# Nanobody design against a DUF4265 protein

The target is a DUF4265 domain-containing protein from Pseudonocardiaceae.

Target sequence: MGEPEQLFKVIFDLPKRSPTWPPYATEGLWAERVGVDTVRLRNVPFYARGVAFRDTVRVRVDLEREKLVFVERVAESGYSTVRLIVDDAAVAVVEAVLDAADCWWEIDNTGLLWAVGVPPEVDYAALRQELLRLRVEAGIDLEEGVLGGGHRRSDVG

Starting nanobody, numbered sequentially along the chain: QVQLVESGGGLVQAGGSLRLSCAASGIKLRFAVLAWYRQDPGKQRALVARILFNGVTDYDDSVKGRFTISRDNAKNTVHLQMNSLKPEDTAVYYCNAYSMSTDTNYWGQGTQVTVSS

Here is the predicted structure of the unmutated complex.
């Protein structure tokens, strides 16, 4: 949307969850500097776990790769990261659900993998219930990449 | 309950072809990363071919140009077309489905492929 201030690409190493997933060794996320060795993330990860939109993370310079590399999260923004696999037939209804909850989302180059940033003020239990309904009714699948603090307490049982 | 069932293995002469099939129940393969693995006695399973939910494929170098992985989401199946078979292709072949949403690998019981010279 609007042009962010000077952005840097931060490389996240992606541990294999299985021999086939994730399909890439790394993922780059855009970030803005907020301290000497800290940056704030400015997009939602498609693959990386444990980080969310606007989280503050520590980075280091990897001299061999000539890249900034993720070290650790130092402050959570309160956003959650949710990933969806969305069939073409489900696009309109998924967009309506996400718009109603004021979510931020990004779609990969295939159109099928969606990375969703859920703002901290959203009632995540209600949103999750809607997304699970769509999983049954409309042809999506759902993965929770990380939940912000306000979103975690409602997931017991 | 998730179940993967392989079929299509057997004995074939070198240079021949086989088509392996894997039928799934309890999981929609549409949303899974699908693969075929092989296992030789006493060794770990090795990836032979993989197909992502968007159709993008990848193959072990030893089978490129000879094997083709495909998915049929409507029938909830995955296949491995094995052409120009060689004796070194002899192994037990396993169907695999990885679900991102459950972070779980599901495996079939395996089907024997034997290529005679």
């Amino acid at each position: 949307m609007g042009e962010p201030e000077q952005l840097f690409k931060v490389i996240f190493d992606l541990p294999k969850r299985s021999p086939t997933w994730p399909p890439y060794a790394t993922e780059g996320l855009w970030a803005e500097r907020v301290g000497v060795d800290t940056v704030r993330l400015r997009n939602v990860p498609f693959y990386a776990r444990g980080v969310a939109f606007r989280d503050t993370v520590r980075v280091r310079v990897d001299l061999e790769r000539e890249k900034l590399v993720f070290v650790e999260r130092v402050a959570e923004s309160g956003y959650s990261t949710v990933r969806l696999i969305v069939d073409d037939a489900a696009v309109a209804v998924v967009e309506a659900v996400l718009d109603a909850a004021d979510c931020w989302w990004e779609i990969d180059n295939t159109g099928l993998l969606w990375a969703v940033g859920v703002p901290p003020e959203v009632d995540y239990a209600a949103l999750r219930q809607e997304l699970l309904r769509l999983r049954v009714e409309a042809g999506i699948d759902l993965e929770e990449g990380v939940l912000g603090g306000g979103h975690r307490r409602s997931d017991v049982g | 309950q998730v179940q993967l069932v392989e079929s299509g293995g057997g004995l074939v002469q070198a240079g021949g072809s086989l088509r392996l099939s894997c039928a799934a129940s309890g999981i929609k393969l549409r949303f899974a990363v699908l693969a075929w693995y092989r296992q030789d006695p006493g060794k770990q399973r090795a990836l032979v071919a993989r197909i992502l939910f968007n159709g993008v494929t990848d193959y072990d170098d030893s089978v490129k140009g000879r094997f083709t992985i495909s998915r049929d989401n409507a029938k909830n199946t995955v296949h491995l077309q094995m052409n120009s078979l060689k004796p070194e292709d002899t192994a037990v072949y396993y169907c695999n489905a990885y679900s991102m949403s459950t972070d779980t690998n599901y495996w079939g019981q395996g089907t024997q492929v034997t290529v005679s010279s």

All structures and binding effects here are computed predictions, not measurements.

## Lys28Tyr

Q: The binder's Lys28, in CDR1, only grazes the target's helical Arg135. What does tyrosine do here?

A: The modelled interaction gets weaker, so the starting sequence remains the working design. Tyr28 finds no lasting contact, and binder Val33 loses target Thr20, perhaps through a small loop adjustment.

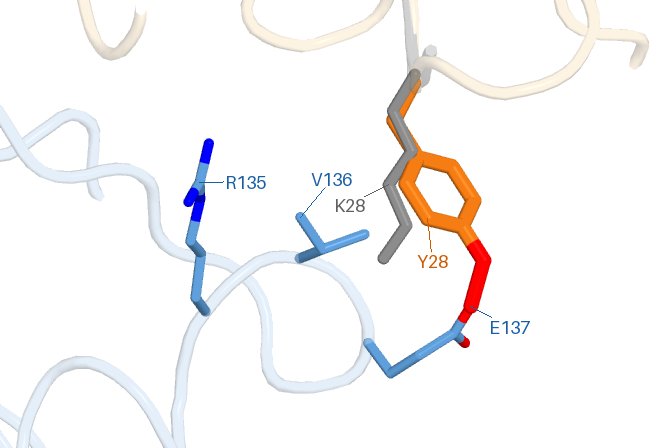
Lys28Tyr near target Arg135, Val136 and Glu137, with the old side chain gray, the new one orange and target residues blue. The close-ups each come from a single predicted structure, whose polar contacts are dashed; the discussion ignores those that don't recur across predictions.

## Asn54Ser/Asn105Asp

Q: Binder Asn54 in CDR2 rests on target Thr110, while Asn105 in CDR3 brushes target Arg17 and Ser18. What follows from serine and aspartate, respectively?

A: This is expected to be a stronger binder and becomes the working design. Ser54 keeps Thr110 and Asp105 hydrogen-bonds to Ser18, although binder Val33 loses target Thr20. A carboxylate is a good hydrogen-bond acceptor, which may help, but neither swap is tested alone.

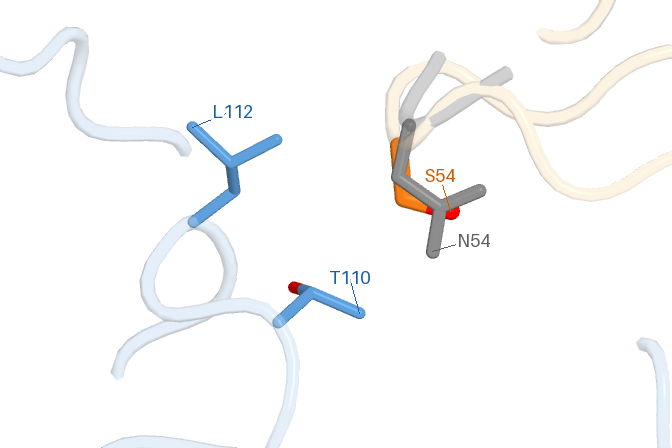
Asn54Ser with target Thr110 and Leu112.

## Leu52His/Ser101Arg

Q: Binder Leu52 in CDR2 lies against target Trp21 and Pro23, and Ser101 in CDR3 hydrogen-bonds to target Asp141. How do histidine and arginine compare?

A: The modelled interaction gets much weaker, and both swaps are dropped. His52 loses Pro23 and hardly reaches Trp21. Arg101 forms a salt bridge with Asp141 and touches target Leu142, but also presses against the positive target Arg135. Lost packing, repulsion or both could outweigh the bridge.

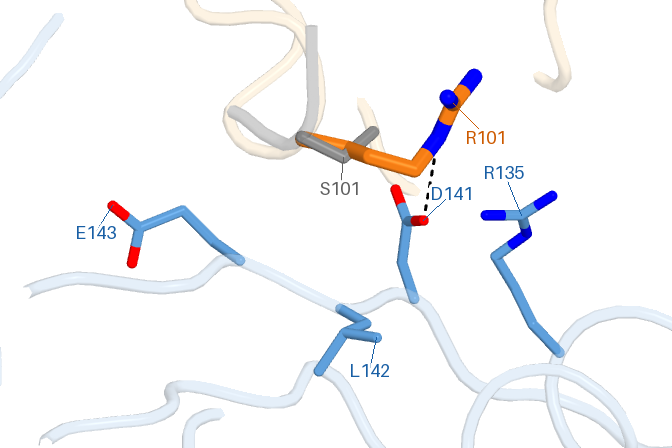
Ser101Arg with target Arg135, Asp141, Leu142 and Glu143.

## Phe31Pro/Ala35Gln

Q: In CDR1, binder Phe31 covers target Ile85, Asp87, Gly139, Ile140 and Asp141, while Ala35 skims target Thr20. What happens with proline and glutamine?

A: We expect a far weaker binder, and the working design stays. The nanobody cannot be placed reliably, so there are no contacts to read. Proline removes a broad ring and constrains the backbone, while glutamine adds bulk; either might be responsible.

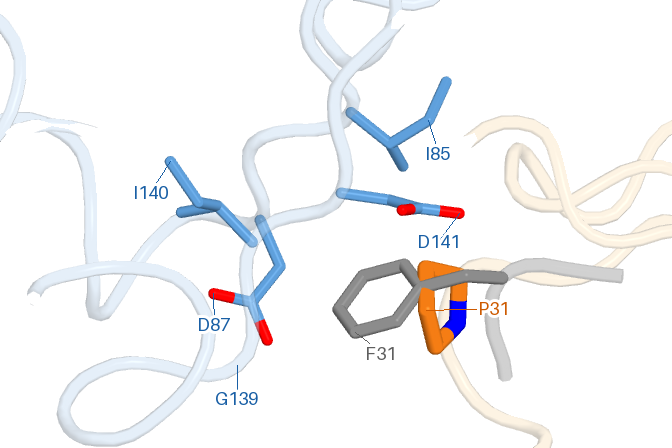
Phe31Pro with target Ile85, Asp87 and Gly139 to Asp141.

## Val33Ala/Phe53Ile

Q: Binder Val33 in CDR1 and Phe53 in CDR2 both meet target Trp21, and Phe53 also reaches target Ile85 and Leu113. What if both shrink?

A: The modelled interaction gets much weaker, so neither swap is kept. Ala33 makes only glancing contact with target Thr20 and Trp21, while Ile53 holds Trp21 and Ile85 but loses Leu113. Thinner packing around the tryptophan is a plausible cause.

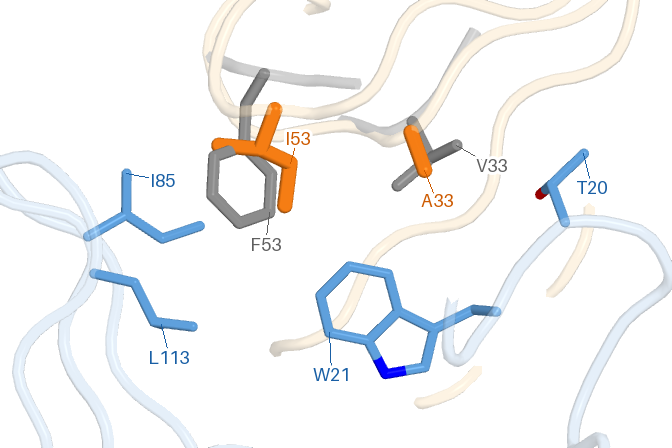
Val33Ala/Phe53Ile with target Thr20, Trp21, Ile85 and Leu113.

## Ser54Asn/Tyr98Val

Q: Binder Ser54 touches target Thr110, and Tyr98 in CDR3 leans on target Ser18 and Trp21. What comes of restoring asparagine at 54 and putting valine at 98?

A: This design is expected to be a far weaker binder and is set aside. No dependable binding arrangement emerges. Since the starting design accommodates Asn54, suspicion falls on losing the tyrosine ring, though that swap is not isolated.

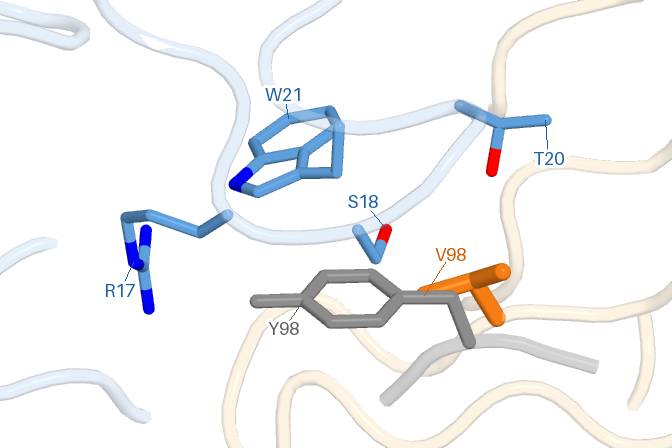
Tyr98Val with target Arg17, Ser18, Thr20 and Trp21.

## Phe53Gln/Thr57Ala

Q: Binder Phe53 sits against target Trp21, Ile85 and Leu113, whereas Thr57, also in CDR2, has no consistent target partner. How do glutamine and alanine fare?

A: The modelled interaction gets stronger, and both swaps enter the working design. Gln53 keeps Trp21 and Ile85 without Leu113, Ala57 stays clear of the target, and binder Val33 regains target Thr20. These contacts do not reveal which swap helps.

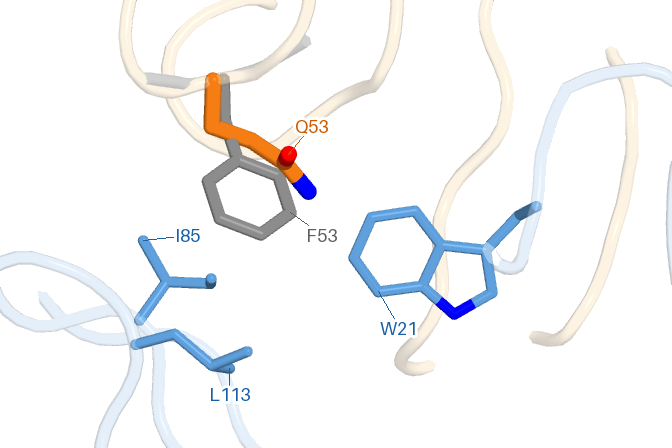
Phe53Gln with target Trp21, Ile85 and Leu113.

## Phe31Tyr/Leu52Asn

Q: Binder Phe31 spans the target patch around Ile85 and Ile140, and Leu52 touches target Pro23. What is the effect of making both more polar?

A: A much weaker binder is expected, and the pair is discarded. The complex has no trustworthy predicted arrangement. The added hydroxyl may not fit, or asparagine may be a poor partner for the nonpolar proline ring.

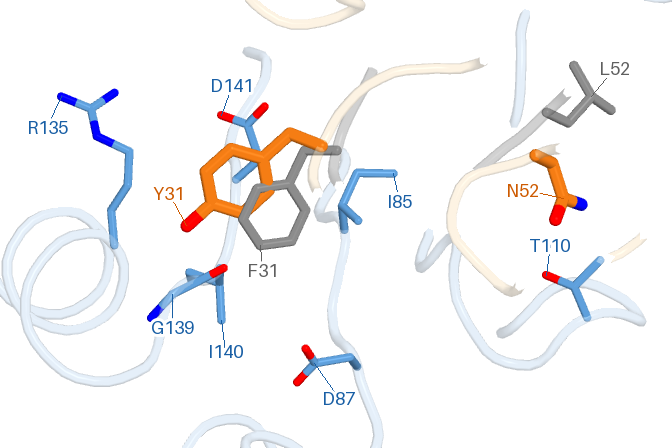
Phe31Tyr/Leu52Asn with target Ile85, Asp87, Thr110, Arg135 and Gly139 to Asp141.

## Gln53Phe

Q: Binder Gln53 contacts target Trp21 and Ile85. What happens when phenylalanine returns, with Ala57 still in place?

A: The modelled interaction is essentially unchanged, so Gln53 stays. Phe53 touches the same residues; binder Met100 gains target Leu113, and Val33 loses target Thr20. Position 53 apparently accepts either side chain, suggesting that Thr57Ala contributes to the earlier gain without touching the target.

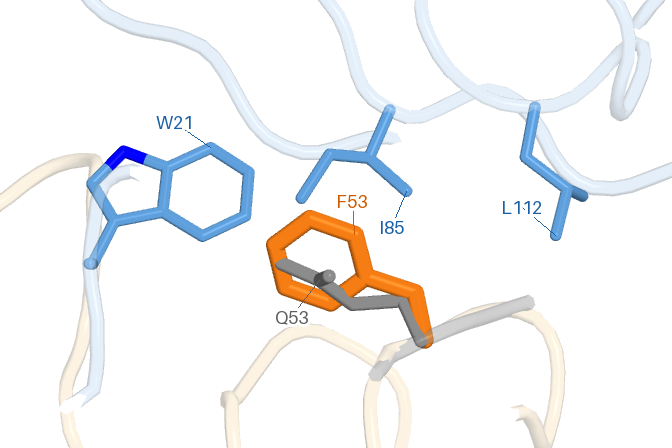
Gln53Phe with target Trp21, Ile85 and Leu112.

## Phe31Val

Q: The binder's Phe31 ring lies across target Ile85, Asp87 and Gly139 to Asp141. How does a smaller hydrophobic residue compare?

A: The valine design is expected to be a weaker binder, so Phe31 remains. Val31 keeps only Ile85 and Asp141, although binder Leu52 picks up target Trp21. Valine is probably too short to cover the patch.

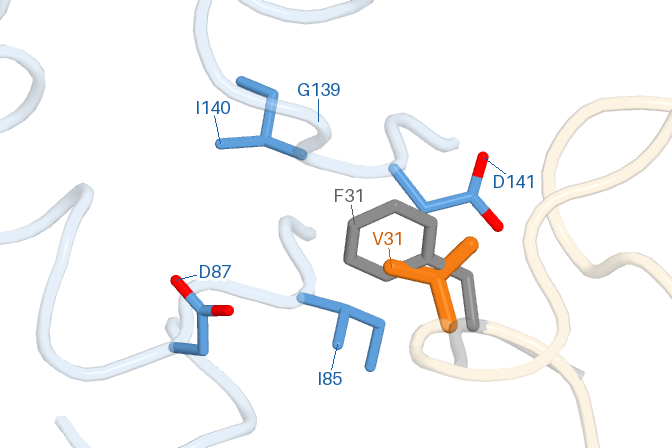
Phe31Val with target Ile85, Asp87 and Gly139 to Asp141.

## Phe31Trp

Q: What if binder Phe31, on that same target patch, becomes the larger tryptophan?

A: The modelled interaction gets weaker, and phenylalanine is retained. Trp31 touches all the same residues, so the contacts alone do not explain the loss. Shape may matter as much as coverage.

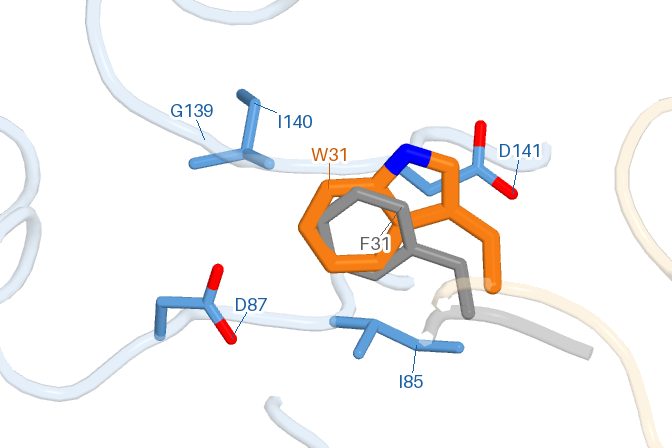
Phe31Trp with target Ile85, Asp87 and Gly139 to Asp141.

## Ser54Ala/Tyr98Ser

Q: Binder Ser54 meets target Thr110, and Tyr98 meets target Ser18 and Trp21. What do alanine at 54 and serine at 98 bring?

A: The result is expected to be a far weaker binder and is not carried forward. Its position on the target is uncertain. Both designs lacking Tyr98 behave this way, which suggests a role for its ring against Trp21, but both also alter position 54.

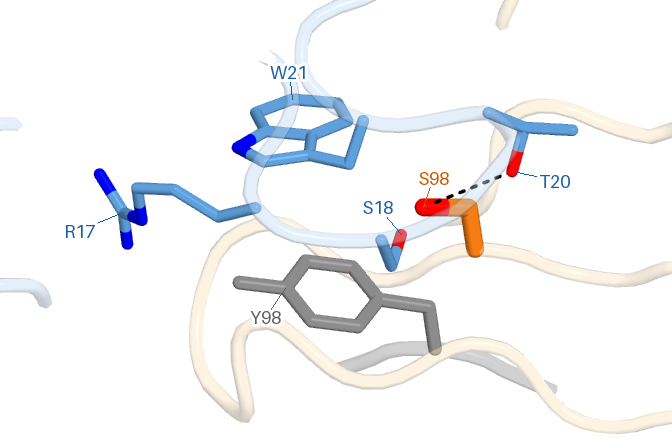
Tyr98Ser with target Arg17, Ser18, Thr20 and Trp21.

## Phe31Asn

Q: The target patch under binder Phe31 offers polar groups, including Asp87 and Asp141, alongside Ile85 and Ile140. How does asparagine do there?

A: The modelled interaction gets much weaker, leaving Phe31 in place. Asn31 touches Ile85 and Asp141 and hydrogen-bonds to the target's Gly139 backbone, but loses Asp87 and Ile140. Binder Arg30 also leaves target Leu112. The hydrogen bond seemingly cannot replace a well-fitted ring.

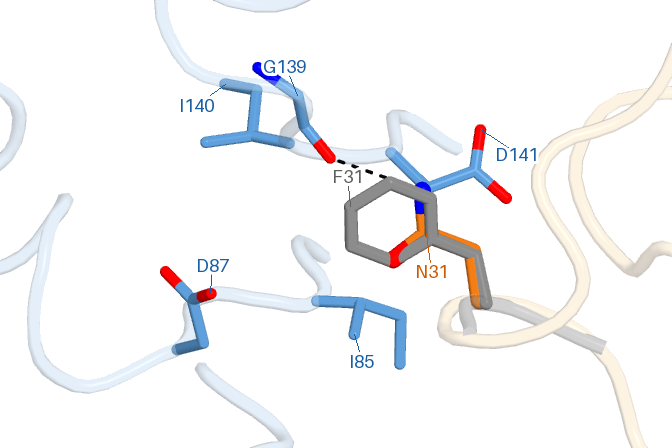
Phe31Asn with target Ile85, Asp87 and Gly139 to Asp141.

## Arg30His/Asn96Leu

Q: Binder Arg30 in CDR1 forms a salt bridge with target Asp87 and rests on target Leu112, while Asn96 in CDR3 scarcely meets target Thr20. What changes with histidine and leucine?

A: We expect a much weaker binder, and neither swap survives. His30 offers just a hydrogen bond to Asp87. Leu96 settles against Thr20, but binder Leu47 loses that residue, Met100 loses target Trp21, and Arg50 approaches the like-charged target Lys16. The missing salt bridge and the disturbed packing could each contribute.

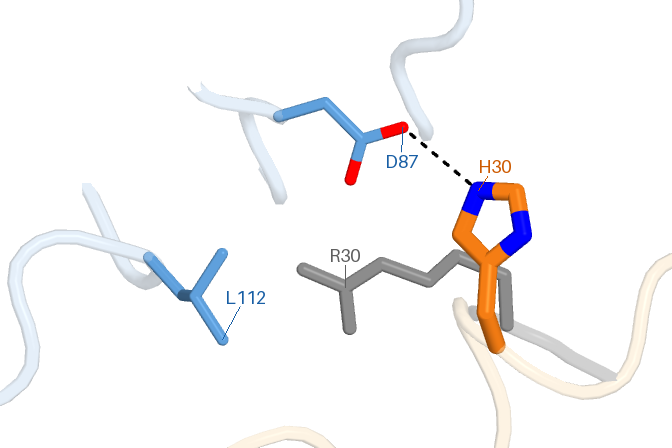
Arg30His with target Asp87 and Leu112.

## Phe31Gln/Gln53Gly

Q: Binder Phe31 and Gln53 share target Ile85, with Phe31 extending to Gly139 through Asp141 and Gln53 to Trp21. What follows from glutamine at 31 and glycine at 53?

A: The modelled interaction gets far weaker, and the working design stands. The nanobody shifts, with Gln31 touching target Gly139 and hydrogen-bonding to the target backbone at Arg135 and Ile140. Gly53 only brushes Ile85, and binder Val33 and Leu47 lose target Thr20. Uncovering Ile85 may cost more than the new bonds return.

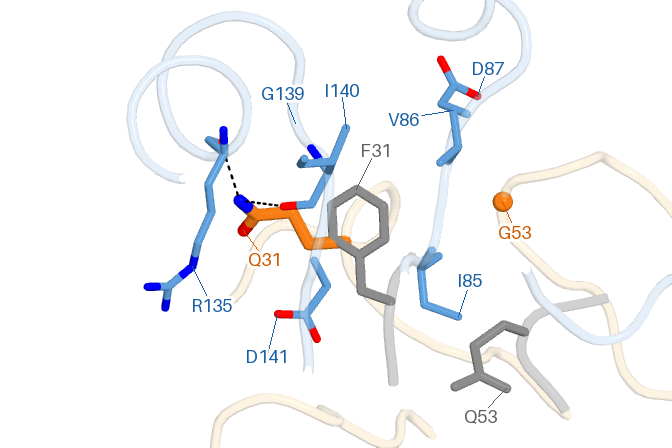
Phe31Gln/Gln53Gly with target Ile85 to Asp87, Arg135 and Gly139 to Asp141.

## Ser101Asp

Q: Binder Ser101 hydrogen-bonds to target Asp141, close to target Arg135. How does a negative charge behave here?

A: This is expected to be a much weaker binder, so serine stays. Asp101 forms a salt bridge with Arg135 but crowds the negative Asp141, and packing loosens at binder Arg30, Leu47 and Met100. Mirroring Arg101, it seems to attract one neighbour while repelling the other.

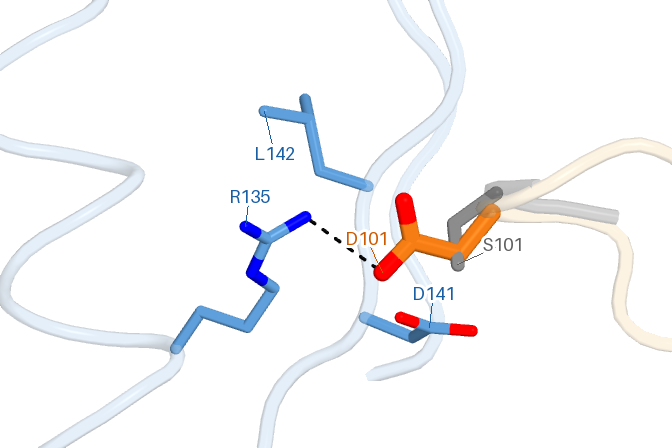
Ser101Asp with target Arg135, Asp141 and Leu142.

## Arg50Asn

Q: Binder Arg50 in CDR2 lies against target Thr20. What does the shorter, neutral asparagine do?

A: The modelled interaction gets stronger, and Asn50 joins the working design. It still rests on Thr20, so no new contact explains the gain. Removing a positive charge beside a target loop carrying Lys16 and Arg17 may help.

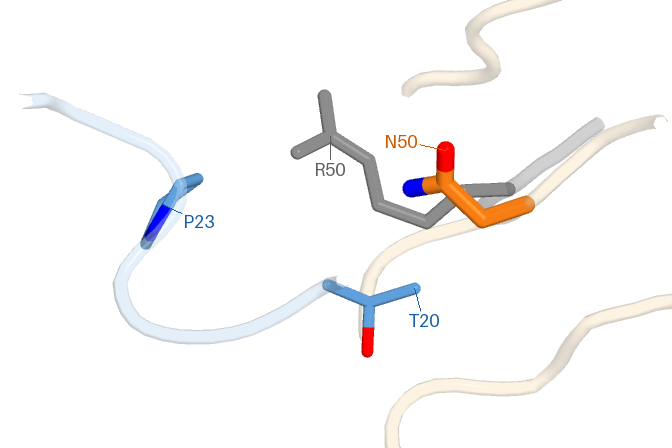
Arg50Asn with target Thr20 and Pro23.

## The final design

The best design carries Arg50Asn/Phe53Gln/Asn54Ser/Thr57Ala/Asn105Asp. It is expected to be a far stronger binder than the start, and its interface is predicted with confidence.

Final sequence: QVQLVESGGGLVQAGGSLRLSCAASGIKLRFAVLAWYRQDPGKQRALVANILQSGVADYDDSVKGRFTISRDNAKNTVHLQMNSLKPEDTAVYYCNAYSMSTDTDYWGQGTQVTVSS

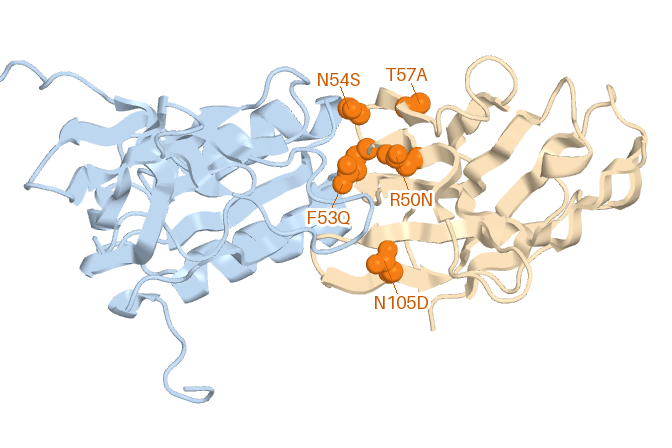
The final complex, with the target pale blue, the binder pale orange and side chains that differ from the start as orange spheres.

## What this target wants

The predictions favor phenylalanine at binder position 31, over the target surface around Ile85 and Ile140. Smaller, larger and polar replacements all fare worse. Beside it, they favor keeping Arg30 paired with target Asp87, though that evidence comes from a double swap.

The target's Trp21 appears to want substantial packing partners: binder Val33, Leu52, Tyr98 and Met100, with glutamine or phenylalanine at 53. Support here comes mostly from paired swaps, and Met100 is never varied. Binder framework residues Tyr37 and Leu47 cover target Pro19 and Thr20.

Around these patches, the predictions favor neutral Asn50 at target Thr20 and small, uncharged Ser101 at target Asp141. Binder Asp103 and Asp105 complement target Arg17 and Ser18, while Ser54 and Ala57 arrive only within favorable pairs. The modelled results argue against a charge at binder position 101, thinner cover over Trp21, and trading broad packing for a new hydrogen bond.